The target is a toxin-antitoxin system HicB family antitoxin from Rhodocyclales.

Target sequence: MSNELEHRGYKGSVEYNSEDRILFGKVLFIDSLLMYHGATVDEIEAAFRETVDSYLQHCEATGKQPNKPYSGSFNVRVGAERHRAAAQLAYRKGCSLNEVVCQALDGCLANEAPETAEDPCVDAPHASTPAEYRPLRREVA

Starting nanobody, numbered sequentially along the chain: EVQLVESGGGVVQPGGSLRLSCVASRIIRRIYLMAWYRQTPGNQRDWLATINQVYLTQYADSVKGRFTVSRDNAKNTVYLQMNSLRPEDTALYYCRDMENGYWGQGTLVTVSS

All structures and changes in binding described here are computed predictions, not laboratory measurements.

## Candidate 1

Substituting M to L at position 98, in CDR3, leaves predicted affinity about the same. Leucine rests against target D20 and I22 as methionine does, so either hydrophobic side chain seems adequate. Binder Q53 picks up target L34, while binder E99 loses target L33. The starting nanobody remains the template, the design on which further substitutions are made.

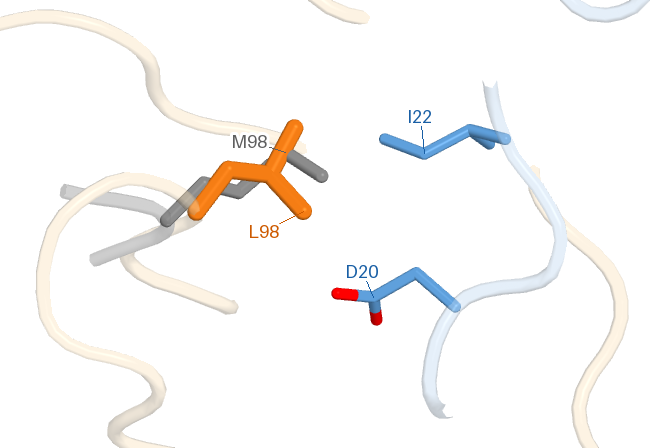
M to L at position 98, with the old side chain gray, the new one orange, and target D20 and I22 blue. Each close-up shows one of several predicted models, with close polar atoms joined by dashes; the description keeps to bonds found in a majority of the models.

## Candidate 2

L to R at position 33, in CDR1, is predicted to impair binding. The leucine lies against target M35, and a charged side chain probably suits that nonpolar neighbor poorly. The candidate cannot be placed reliably on the target, so its contacts are unknown. The template keeps leucine.

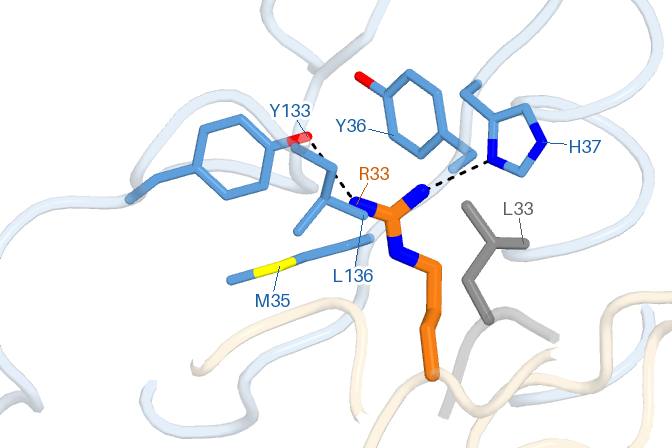
L to R at position 33, with target M35, Y36 and H37.

## Candidate 3

Y to K at position 32 (CDR1), T to P at position 50 (CDR2) and Y to V at position 102 (CDR3) together lower predicted affinity. No dependable pose emerges. In the template, binder Y32 touches target L33, T50 hydrogen-bonds to target H37, and Y102 has no steady partner. Proline lacks threonine's hydroxyl and may distort the strand, but its effect is not isolated. None is retained.

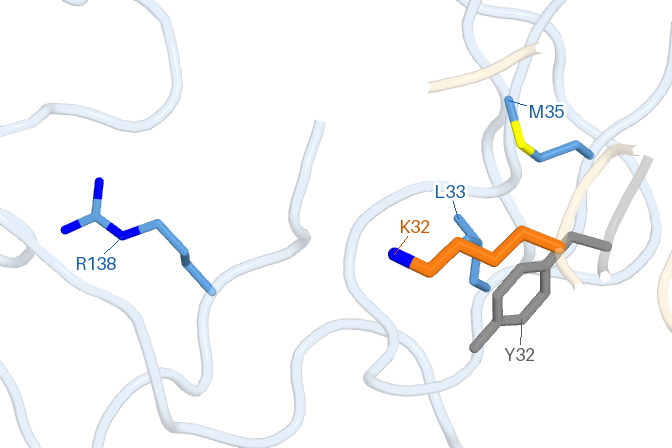
Y to K at position 32, with target L33 and M35.

## Candidate 4

Three CDR1 substitutions, I to V at position 27, Y to L at position 32 and L to E at position 33, are predicted to impair binding. Position 27 has no consistent target contact, whereas binder Y32 and L33 cover target L33 and M35, respectively. A smaller side chain and a new charge may match this hydrophobic patch badly, though the modelled complex is too uncertain to tell. The template stands.

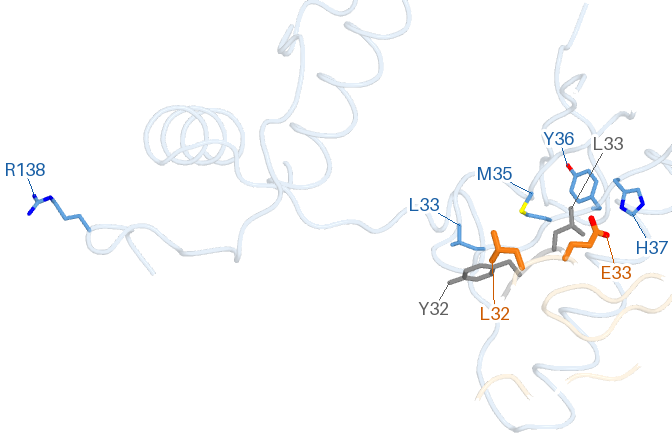
L to E at position 33 and Y to L at position 32, with target L33, M35, Y36 and H37.

## Candidate 5

With V to F at position 54, L to I at position 56 and R to N at position 96, predicted affinity is lower. In the template's CDR2, V54 and L56 sit against the target helix spanning A47 to Y55, while R96 in CDR3 forms salt bridges with target E19 and D20. Phenylalanine might crowd the helix, and asparagine has no charge to pair. With no reliable pose and three substitutions, the cause stays open. All are discarded.

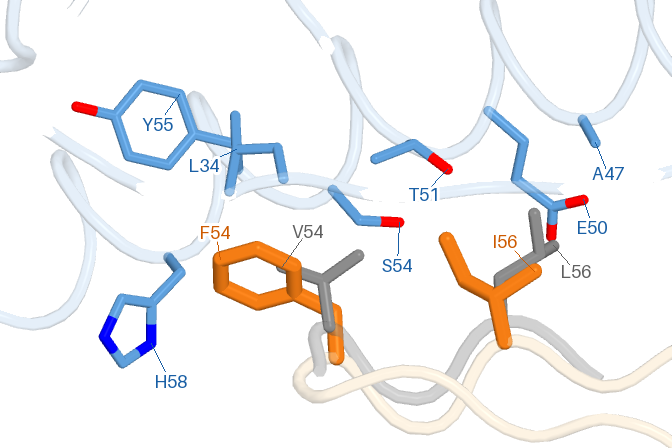
V to F at position 54 and L to I at position 56, with target A47, E50, T51, S54 and Y55.

## Candidate 6

N to T at position 52, in CDR2, is predicted to impair binding. Asparagine links a target strand and helix through hydrogen bonds to the M35 backbone and T51. The shorter threonine probably cannot span both, although its placement is unresolved. Asparagine stays.

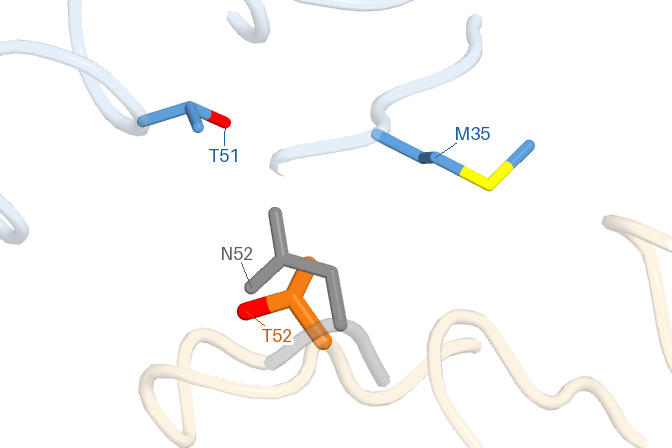
N to T at position 52, with target M35 and T51.

## Candidate 7

Q to S at position 53, in CDR2, is predicted to improve binding. Glutamine only grazes target L33 and L34, whereas serine hydrogen-bonds to the backbone of target L33. A small polar side chain appears to fit more easily beside this loop. This candidate becomes the template.

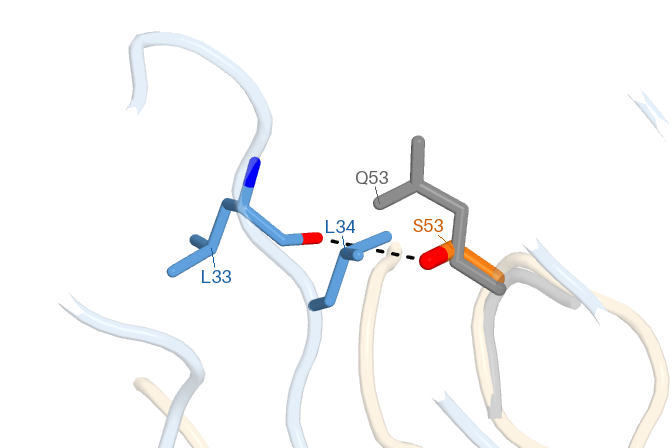
Q to S at position 53, with target L33 and L34.

## Candidate 8

Y to G at position 55, Q to N at position 58 and E to Y at position 99 give higher predicted affinity. Binder position 55 has no steady contact before or after. Also in CDR2, N58 trades glutamine's contacts with target H37 for a hydrogen bond to target E43.

In CDR3, Y99 covers target L33 and M35, where glutamate reaches only M35. Binder Y32 also gains target M35, while S53 loses its hydrogen bond. Fuller coverage of the hydrophobic patch is a plausible reason, but no substitution is tested alone. All three enter the template.

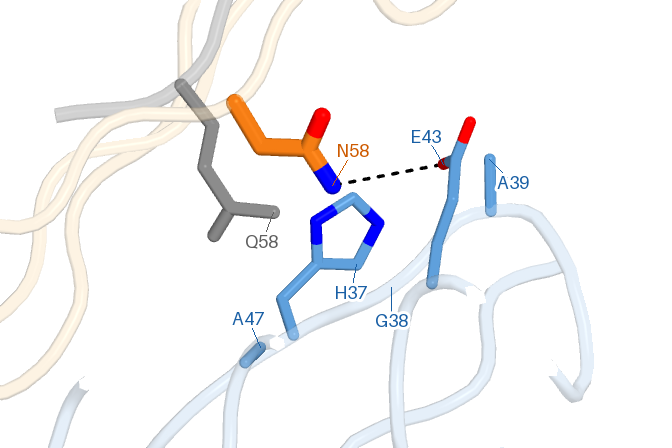
Q to N at position 58, with target H37 and E43.

## Candidate 9

L to F at position 33 is predicted to impair binding severely. The ring touches target M35, Y36 and H37, just as leucine does in this template. Binder S53 regains its hydrogen bond, but Y32, V54 and L56 lose target M35, T51 and A47, respectively. The extra bulk may shift the nanobody away from the helix. Leucine is kept.

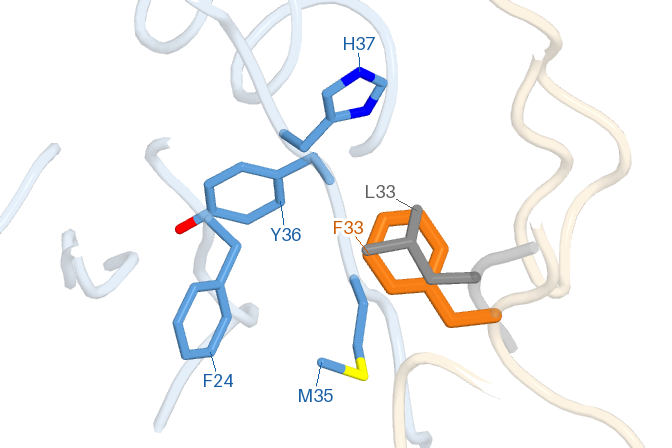
L to F at position 33, with target F24, M35, Y36 and H37.

## Candidate 10

After T to I at position 50, predicted affinity is lower. Isoleucine still touches target H37 but cannot hydrogen-bond to it, and binder L33 loses contact with the same histidine. Added contacts with target D20 apparently do not compensate, suggesting that H37 favors a hydroxyl partner. The template is unchanged.

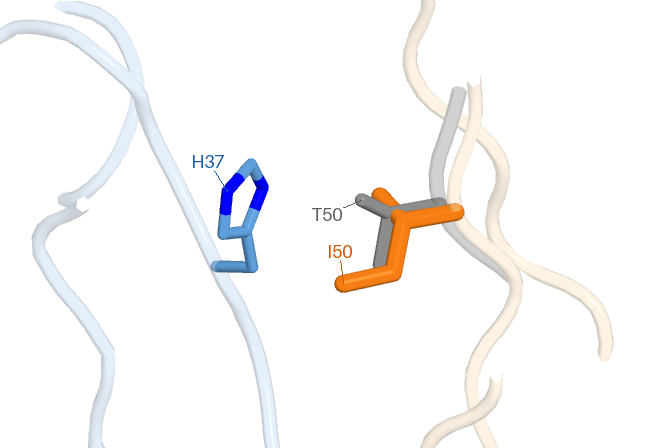
T to I at position 50, with target H37.

## Candidate 11

Combining Y to F at position 32 with N to Y at position 52 makes predicted affinity much lower. The binding geometry is uncertain. Phenylalanine preserves the ring that meets target L33 and M35, while a bulky tyrosine seems unlikely to reproduce asparagine's bonds to target M35 and T51. Position 52 is therefore the likelier cause, without being isolated. Neither substitution is kept.

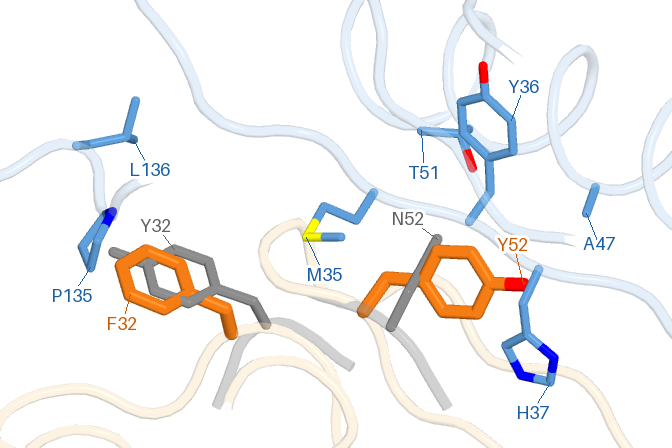
N to Y at position 52 and Y to F at position 32, with target M35, Y36, H37 and T51.

## Candidate 12

L to R at position 56 is predicted to impair binding. Arginine maintains contact with target A47 and E50 and adds a salt bridge to E50, so the contacts do not explain the result. Confining a long, charged side chain may cost more than the bridge returns. The template retains leucine.

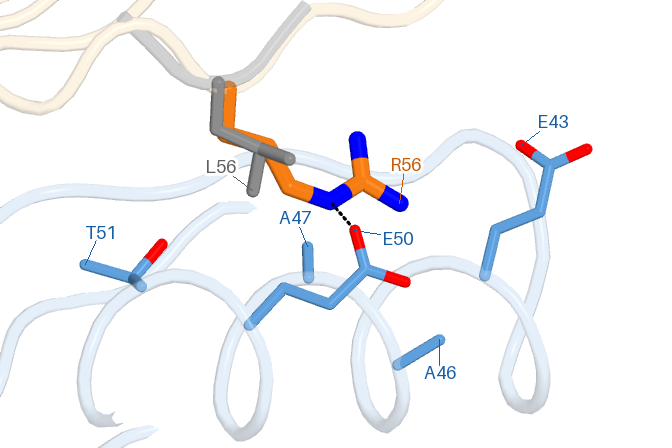
L to R at position 56, with target A47 and E50.

## Candidate 13

L to V at position 56 together with M to L at position 98 is predicted to improve binding greatly. Both keep their target partners: A47 and E50 for V56, D20 and I22 for L98. Binder N58 gains a hydrogen bond to the target H37 backbone, and framework K64 forms a salt bridge with target E43. Less favorably, binder D61 nears the like-charged E43, and Y32 loses target M35.

Leucine at position 98 makes little difference alone in candidate 1, hinting that the compact valine lets CDR2 settle better against the helix. That comparison uses an earlier template, however. Both substitutions carry forward.

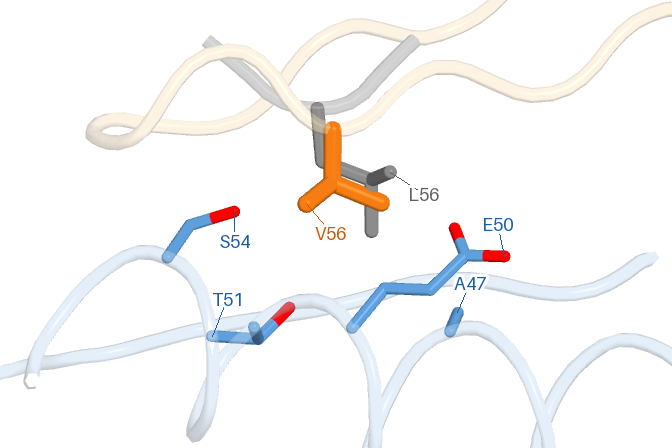
L to V at position 56, with target A47, E50, T51 and S54.

## Candidate 14

N to H at position 58 lowers predicted affinity. Histidine gives up the hydrogen bond to the target H37 backbone and leans on target A47, which binder V56 no longer touches. Framework Y37 also loses its bond to the target D20 backbone. The ring may compete with V56 for room, and the template keeps asparagine.

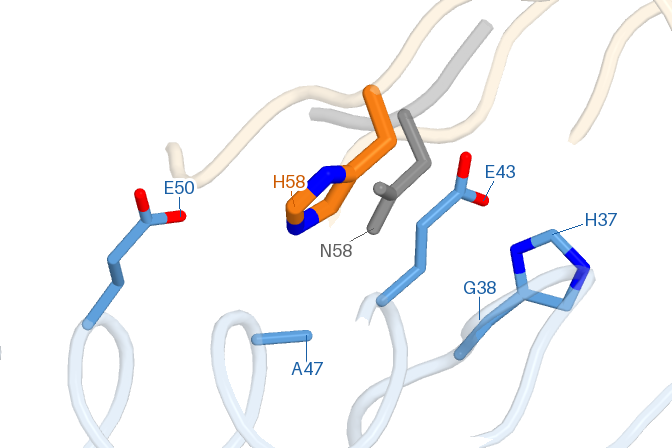
N to H at position 58, with target H37, E43 and A47.

## Candidate 15

Y to F at position 32, now alone, is predicted to leave binding essentially unchanged. Either ring lies against target L33, so the hydroxyl looks dispensable. This also points toward position 52 as the problem in candidate 11. Tyrosine remains in the template.

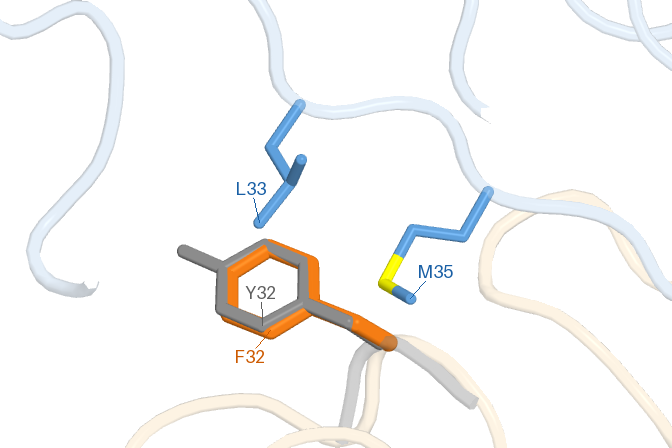
Y to F at position 32, with target L33 and M35.

## Candidate 16

With N to Q at position 58 and Y to L at position 99, predicted affinity falls sharply. Glutamine adds contacts with target H37 and E43, but L99 touches only target M35, losing target L33, and binder L98 loses target D20. Reduced hydrophobic coverage may outweigh the added hydrogen bonds, though the two substitutions cannot be separated. Neither is adopted.

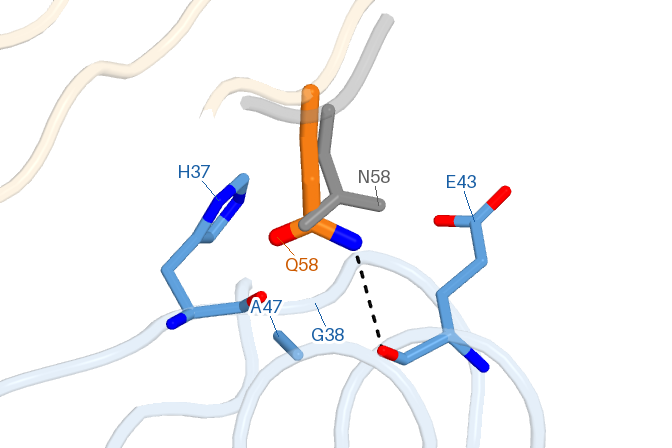
N to Q at position 58, with target H37, G38 and E43.

## Final design

Candidate 13 is the best overall, with much higher predicted affinity than the starting nanobody and an interface modelled with moderate confidence. It differs from the start by S53, G55, V56, N58, L98 and Y99.

Final sequence: EVQLVESGGGVVQPGGSLRLSCVASRIIRRIYLMAWYRQTPGNQRDWLATINSVGVTNYADSVKGRFTVSRDNAKNTVYLQMNSLRPEDTALYYCRDLYNGYWGQGTLVTVSS

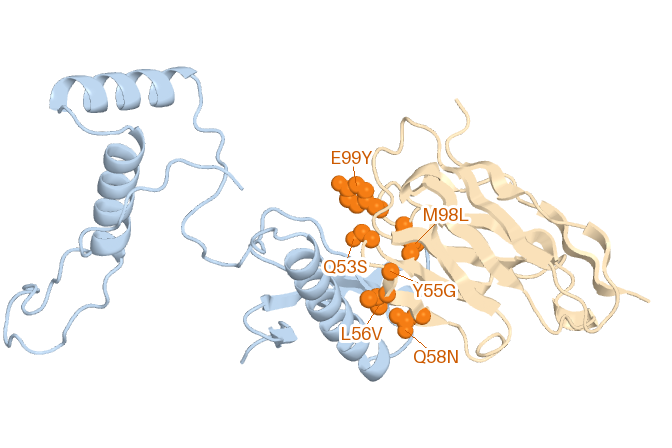
The whole final complex, with the target pale blue, the binder pale orange, and side chains that differ from the start as orange spheres.

## What the target favors

The predictions favor nonpolar coverage of target L33 and M35, using an aromatic ring at binder position 32, leucine at 33 and probably tyrosine at 99. Along the target strand, they favor short hydrogen-bonding side chains: binder T50 and N58 for H37, and N52 linking the M35 backbone to T51. Serine is preferred to glutamine at position 53.

In the best model, compact valines at binder positions 54 and 56 meet the target helix. Binder R96 pairs with target E19 and D20, beside a hydrophobic residue at position 98. The framework contributes Y37, Q44, W47 and K64, facing target D20, R21, H37 and E43, though these framework positions are never varied.

The predictions disfavor charge or an aromatic ring at binder position 33, losing the hydroxyl at 50, replacing asparagine at 52, arginine at 56 and histidine at 58. They appear to reward side chains that fit without disturbing neighboring contacts, and an extra salt bridge or hydrogen bond does not ensure higher predicted affinity.